# Side-chain changes at the interface between a minibinder and EFM4

The surface covered by this 63-residue minibinder centres on an exposed β-strand of its target, the protein-lysine N-methyltransferase EFM4 from Tremellomycetes. That strand offers backbone hydrogen bonds, while the surrounding helices and loops present hydrophobic patches bordered by charged residues.

Target sequence, possibly a single domain of the protein: MADEELPPSRLGTKDHWDSVYEREVRVYNDVGDEGEVWFGETSVTKMRKWAHKHIKPKADGSAVRIMEAGSGNGTLLLSFLTSPAPLQDVDSARAGGQRPPKYHLTGIDYCESAAVLARSIEQSRRETLPSEIENPESDSDDDYDHDSDDEEQGCGKGLIMNDVECSWRTADLLRSDLGGEKWDLVLDKGTYDALCLSDEGIEEEGGRLPSQVYPEKIAKLVEEAGFFLITSCNFTEEEIKARYTKVGLGEYPLPRL

Starting binder sequence: EEEDPDESPEGKARRLQRLKERVERLLLSLDANNTKYDFIFLIPAGPYEPTEDDKKDGVILIN

Predicted starting complex, target first:
Amino acid sequence: MADEELPPSRLGTKDHWDSVYEREVRVYNDVGDEGEVWFGETSVTKMRKWAHKHIKPKADGSAVRIMEAGSGNGTLLLSFLTSPAPLQDVDSARAGGQRPPKYHLTGIDYCESAAVLARSIEQSRRETLPSEIENPESDSDDDYDHDSDDEEQGCGKGLIMNDVECSWRTADLLRSDLGGEKWDLVLDKGTYDALCLSDEGIEEEGGRLPSQVYPEKIAKLVEEAGFFLITSCNFTEEEIKARYTKVGLGEYPLPRL
Amino acid sequence: EEEDPDESPEGKARRLQRLKERVERLLLSLDANNTKYDFIFLIPAGPYEPTEDDKKDGVILIN
């Protein structure tokens, strides 16, 4: 009932997505400008902001590990690079009292051309990032009288950039456990939607469909106290609940009688 | 978007076609097959107490 399969579509096939990304790599190489800003900016922004608010820095100073399933051209993950997390007190952070988040981001896509594209876009984005403020000596003495301007720094407070490392990997999550690796946060923006448009059984999984296998694979990638965050336009809350709670995600007891 | 002065008319047309294809791909992937609104679901792997910020941020908790 809540497990009903979607009608199949070419959008569920690897051949389609290979063609898409191979073409996008060629276009990127031909014009050299990836400055078109088409992404699902509402979902990208919401998912990133949720992560900034709720995924706390590690007590030992190690990076928060985030992966995206079906990362494509890297739009969502690269937004962590280009959109700094808000800090409670920018002046305290510059004095070393509070540090920007440290992220290790892993983008996984089964299309090799997607990883090629994301790598190129990452390089381009890093070349245009603002420099970190390194030496406050000239600022602290000369511009100390800007108290009224500090209140409006809310949208500009992110001048201290996140500490971001990216890895772009080609892998088929329906067929790989990634060597038992786990992440603090696993992101999906439309990947399950697309995979569920396949009616091709997975031989290594006894002919089961991607819709059945993917939640099991995802559950193995999330750290014990971690999160799976998924954006979908093809599934309702009831359908997501049915598919993901039976694989052990979201089953922690908050009794509701 | 700023125009590249060295870009040929063919190069400009290719950029426009790329944009059209990306938009068309997303619309087909997200809207055409049984699309409702985009929803963001949070599925914890361990114990999690919901927050008011989850609701404000448009995130639906699955537990």

The binder's strand, residues 39–44, pairs with target residues F228–S232. Its first helix forms salt bridges with target E24 and E36, and its second helix meets target W50, K53 and H54. All structures and binding outcomes here are computational estimates, and none has been measured. Each trial modifies the running best, initially the starting design, and is compared with it.

## Trial 1: G46L

G46L is predicted to weaken binding. Binder G46 lies in the loop after the strand and forms a backbone hydrogen bond with target E224. Glycine may permit a turn that leucine strains, but the variant cannot be placed reliably on the target, so this remains an inference. Glycine stays.

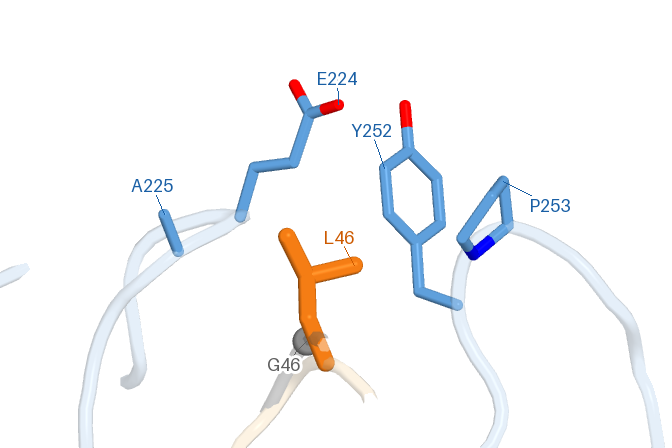
G46L beside target E224, A225, Y252 and P253, with the old side chain gray, the new one orange and target residues blue. Only one of the repeated predictions is pictured each time, with dashes for its possible hydrogen bonds; the description keeps to bonds found in a majority of the models.

## Trial 2: L28F

Predicted binding is essentially unchanged by L28F. In the binder's first helix, L28 only grazes target L11, and phenylalanine finds no lasting partner. The larger ring appears to add nothing, and the change is not kept.

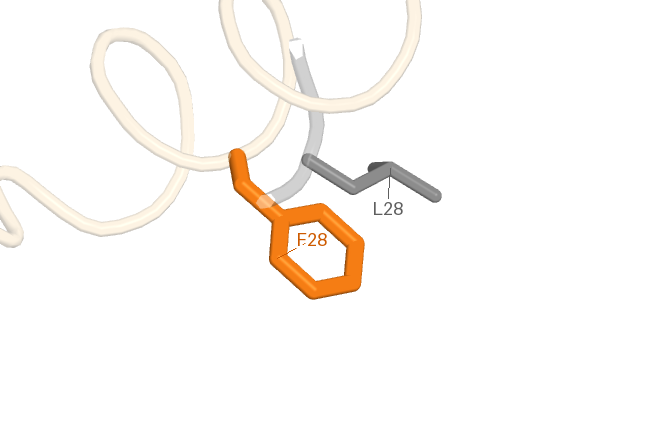
L28F, with the old binder laid onto the new pose and no target residue near enough to draw.

## Trial 3: D38V/D54A

Together, D38V and D54A are predicted to destabilize the complex. Binder D38, just before the strand, lightly touches target S43 and T231–C233, while D54 in the second helix hydrogen-bonds to target W50 and H54. Both carboxylates give way to nonpolar groups, and the variant's position on the target is uncertain. The effect cannot be assigned to either change, and neither is kept.

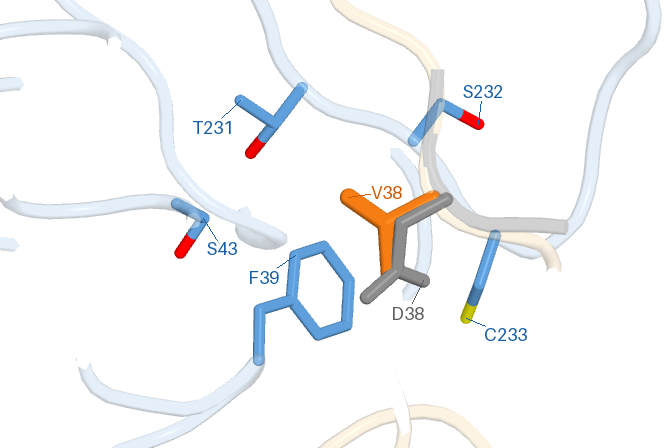
D38V with target F39, S43, T231, S232 and C233.

## Trial 4: T35R/P44R

T35R/P44R is predicted to weaken binding greatly. Binder loop residue T35 has only marginal contact with target C233, whereas P44 ends the strand, resting against target F227 and forming a backbone hydrogen bond with G250. A flexible, charged arginine may replace that compact ring poorly, although no dependable model shows the new contacts and T35R could contribute. Both changes are dropped.

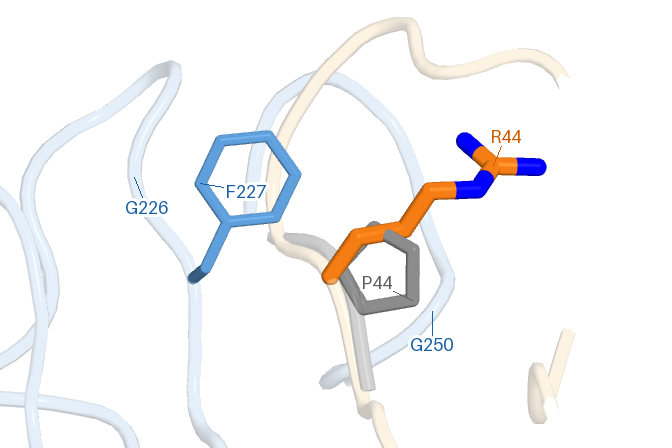
P44R with target G226, F227 and G250.

## Trial 5: P47T

With P47T, the complex is predicted to become less stable. Binder P47 merely brushes target Y252, and the variant has no well-defined placement, so contacts do not explain the loss. Proline may help by restricting the shape of this loop, and it is retained.

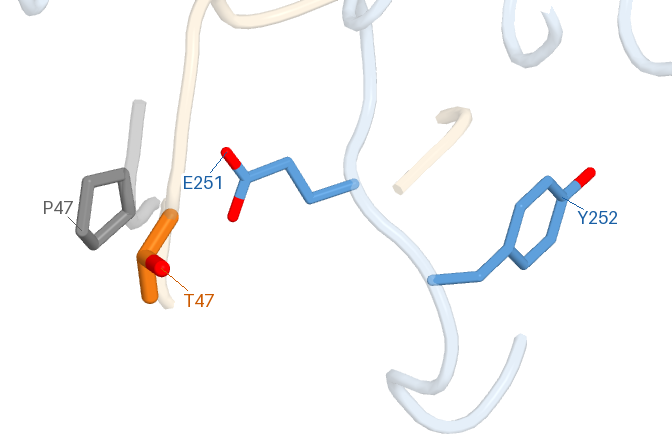
P47T near target E251 and Y252.

## Trial 6: P44Q

The single change P44Q is predicted to weaken binding. It removes the binder ring that lies against target F227, and the glutamine's contacts cannot be established. Both variants that put a flexible polar residue here lose ground, suggesting that proline's rigidity or nonpolar surface suits the end of the strand. The starting design remains the running best.

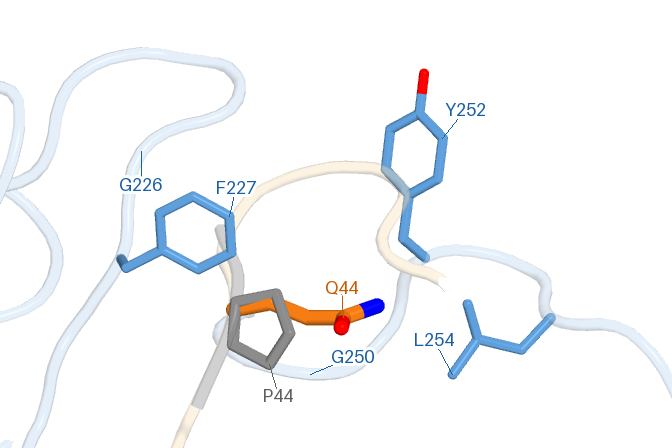
P44Q among target G226, F227, G250, Y252 and L254.

## Trial 7: F39K

F39K is predicted to strengthen binding. Binder residue 39 opens the strand and forms the same backbone hydrogen bond with target S232 before and after, although the binder shifts on the target. No new side-chain contact explains the gain. Lysine may better suit a position where phenylalanine has no target surface to pack against. This variant becomes the running best.

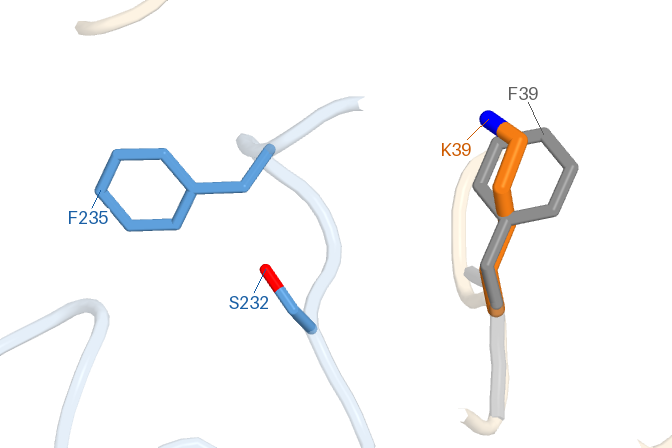
Binder change F39K beside target S232 and F235.

## Trial 8: L19R/V59I

The pair L19R/V59I is predicted to stabilize the complex. In the binder's first helix, L19 has no persistent target contact, whereas arginine reaches a salt bridge with target D199. Binder loop residue 59 packs against target W50 as either valine or isoleucine. Elsewhere, binder L26, L30 and I43 gain packing with target L11, W17 and I240, respectively. Charge pairing and added hydrophobic contact could both help, but the two changes are not tested separately. Both are carried forward.

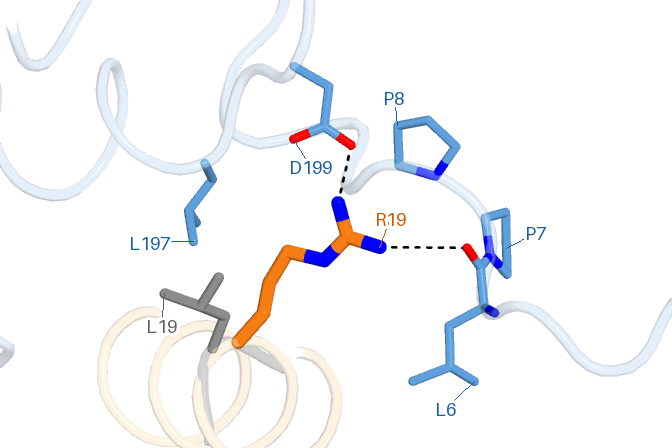
L19R with target L6, P7, P8, L197 and D199, the old binder laid onto the new pose.

## Trial 9: A45L

A45L leaves predicted binding about the same. Just past the strand, binder A45 touches target V222 and hydrogen-bonds to the backbone of G226. Leucine preserves these interactions, adding packing with target L249 and Y252 and a backbone bond with A225. The extra contacts bring no evident predicted benefit, so alanine stays.

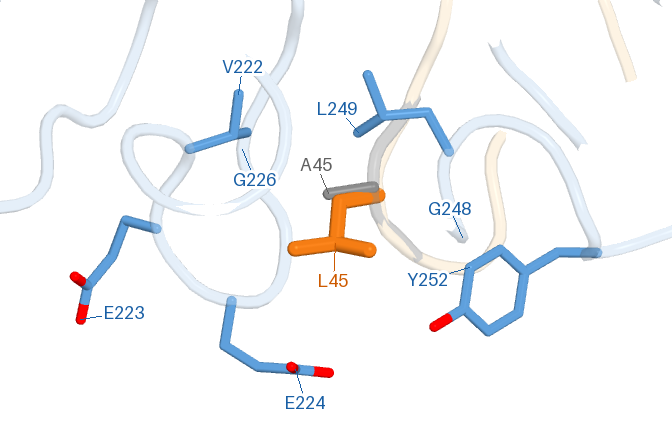
A45L among target V222, E223, E224, G226, G248, L249 and Y252.

## Trial 10: Y37F

Little difference in stability is predicted for Y37F. Either ring at this binder loop position lies against target C233, which suggests that the hydroxyl is dispensable. Binder I43 also loses contact with target I240, without apparent cost. The change is not adopted.

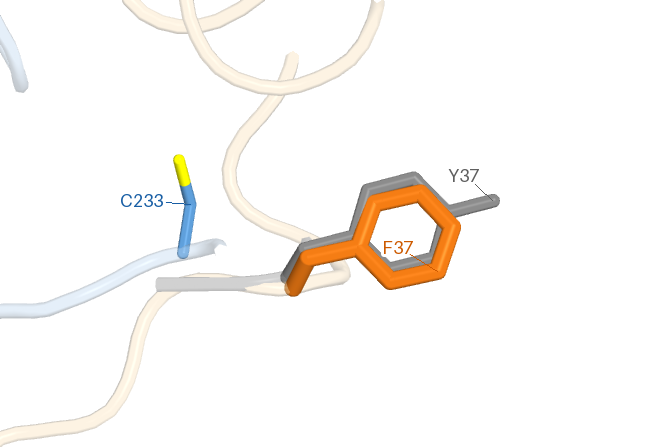
Y37F next to target C233.

## Trial 11: D54L

D54L is predicted to leave binding much as it is. The binder's hydrogen bonds to target W50 and H54 give way to a glancing contact with W50, and binder I43 again parts from target I240. Those hydrogen bonds therefore seem unnecessary here. This points tentatively to D38V in trial 3, although both the replacement at 54 and the surrounding design differ. D54 is retained.

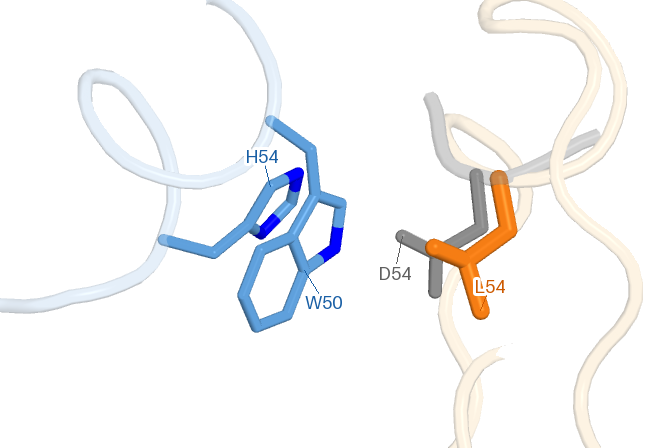
D54L beside target W50 and H54.

## Trial 12: L26K

Binding is predicted to strengthen with L26K. Binder L26, in the first helix, packs against target L11, F39, D193, A194 and C233, of which lysine keeps only F39 and C233. As the binder shifts, its R19 exchanges a salt bridge with target D199 for one with E4, and its R22 loses contact with target N234. Binder R15 also pairs with E4, and binder L16 packs against it. The gain plausibly comes from this resettling of the helix against the target's acidic N-terminal segment. L26K joins the running best.

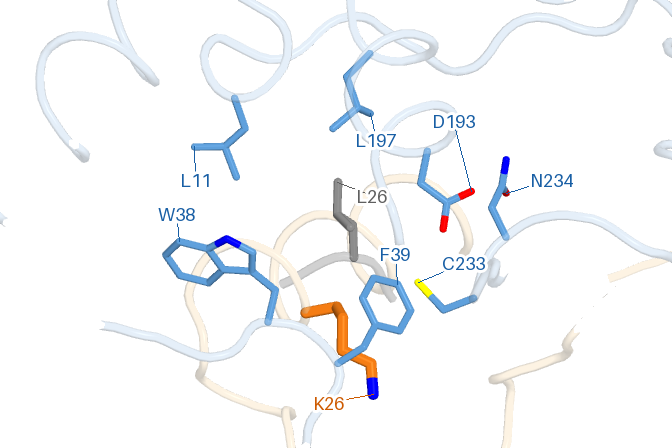
L26K among target L11, W38, F39, D193, L197, C233 and N234.

## Trial 13: S29G

S29G has no appreciable effect on predicted stability. Binder S29, just beyond the first helix, hydrogen-bonds to target E36 and packs against E36 and W38, while glycine only skims W38. Elsewhere, binder P47 gains packing with target Y252, binder K20 loses target L197, and binder E3 approaches the like-charged target E4. These effects may be small or may cancel. Serine stays.

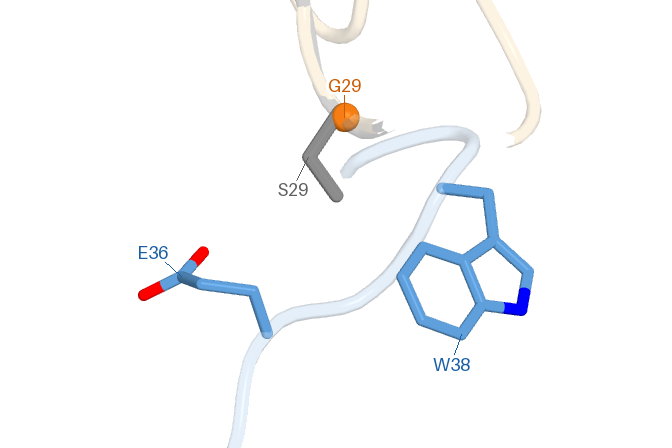
S29G with target E36 and W38.

## Trial 14: K20M

K20M is predicted neither to strengthen nor to weaken binding appreciably. From the first helix, binder K20 contacts target P7, S9 and L197 and hydrogen-bonds to the backbone of P8. Methionine loses that bond but packs against target L6, P7 and L197, while binder E3 again nears target E4. A long, flexible side chain may suffice here, charged or not. The running best keeps lysine.

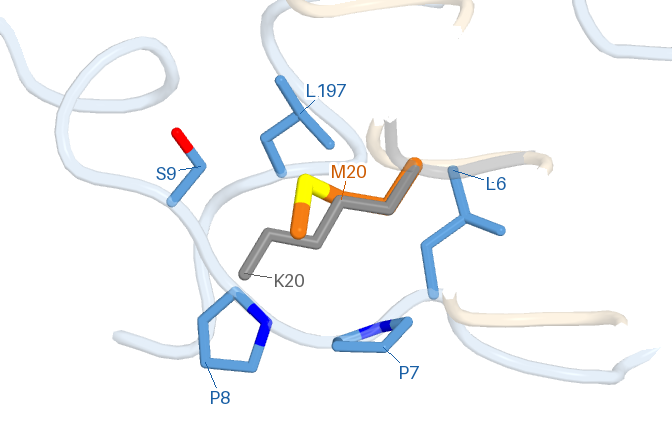
K20M alongside target L6, P7, P8, S9 and L197.

## Trial 15: L16G

L16G is predicted to destabilize the complex severely. Binder L16 rests against target E4, whereas glycine makes no sustained contact. Binder K12 also loses its packing against E4, and binder R19 loses its salt bridge with E4 and its hydrogen bond with target N234. Because glycine both removes a packing surface and tends to destabilize helices, it probably loosens this stretch of the first helix. Leucine is kept.

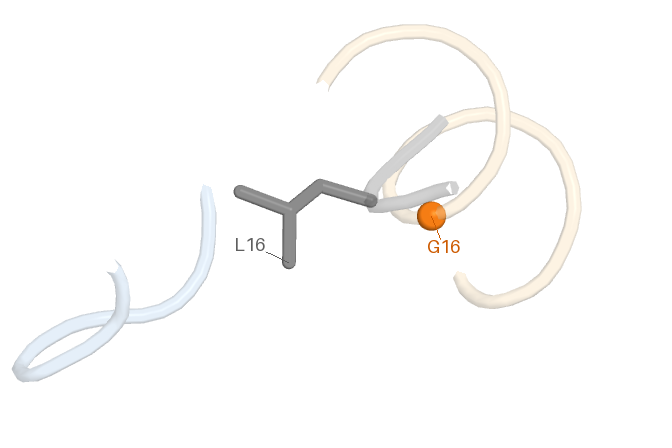
L16G, with the old binder laid onto the new pose and no target residue within drawing range.

## Trial 16: Y37N

Predicted binding holds roughly steady with Y37N. The binder tyrosine packs against target C233, while the smaller, polar asparagine scarcely reaches S232 and C233. Taken with Y37F, this suggests that neither hydroxyl nor ring is essential. The change is not carried forward.

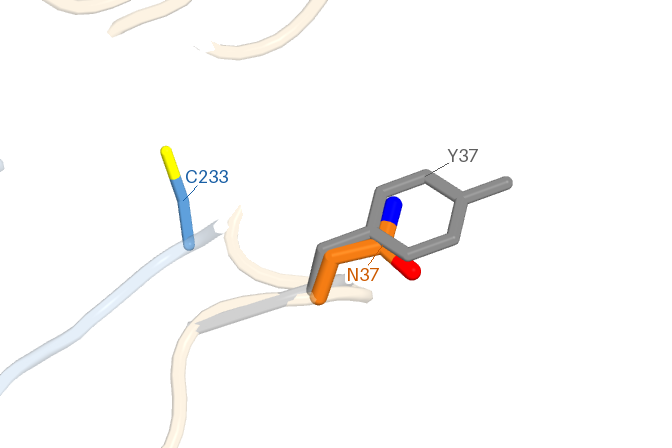
Y37N near target C233.

## The combined design: L19R/L26K/F39K/V59I

The best design overall is the one from trial 12. Its interface is modelled with confidence, and it is predicted to bind far more strongly than the starting design.

Final binder sequence: EEEDPDESPEGKARRLQRRKERVERKLLSLDANNTKYDKIFLIPAGPYEPTEDDKKDGIILIN

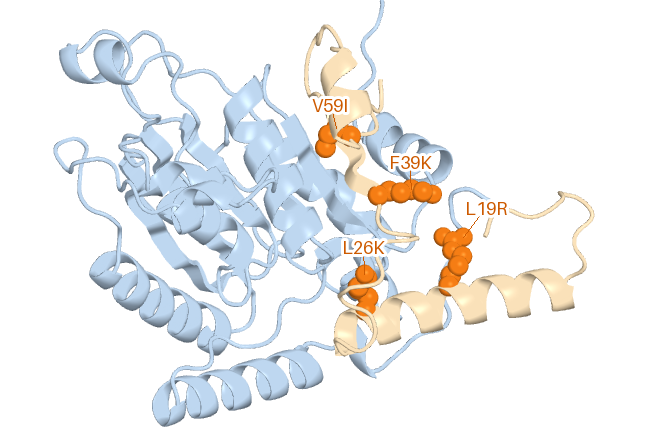
The whole final complex, with the target pale blue, the binder pale orange and side chains that differ from the start as orange spheres.

The predictions favor a binder strand that pairs with the target's backbone and carries hydrophobic side chains on both faces. Binder I40 and L42 cover target M47, W50 and L229, while binder F41 and I43 meet target I230, I240 and Y244. These four positions are never varied, so their role rests on modelled contacts. Around them, lysine is preferred to phenylalanine at binder position 39, and P44, G46 and P47 are best preserved. Binder I59 supplies a branched nonpolar group beside target W50.

On the first helix, the favored arrangement surrounds target E4 with the positive charges of binder K12, R15 and R19, supported by a helix-forming packing residue at 16. Binder V23 and L27 provide nonpolar contact, and lysine is preferred to leucine at 26. Binder positions 20, 28, 29, 37, 45 and 54 tolerate the single changes tried, with no predicted gain. The predictions argue against glycine at 16, leucine at 46, polar replacements for the prolines at 44 and 47, and the combination D38V/D54A.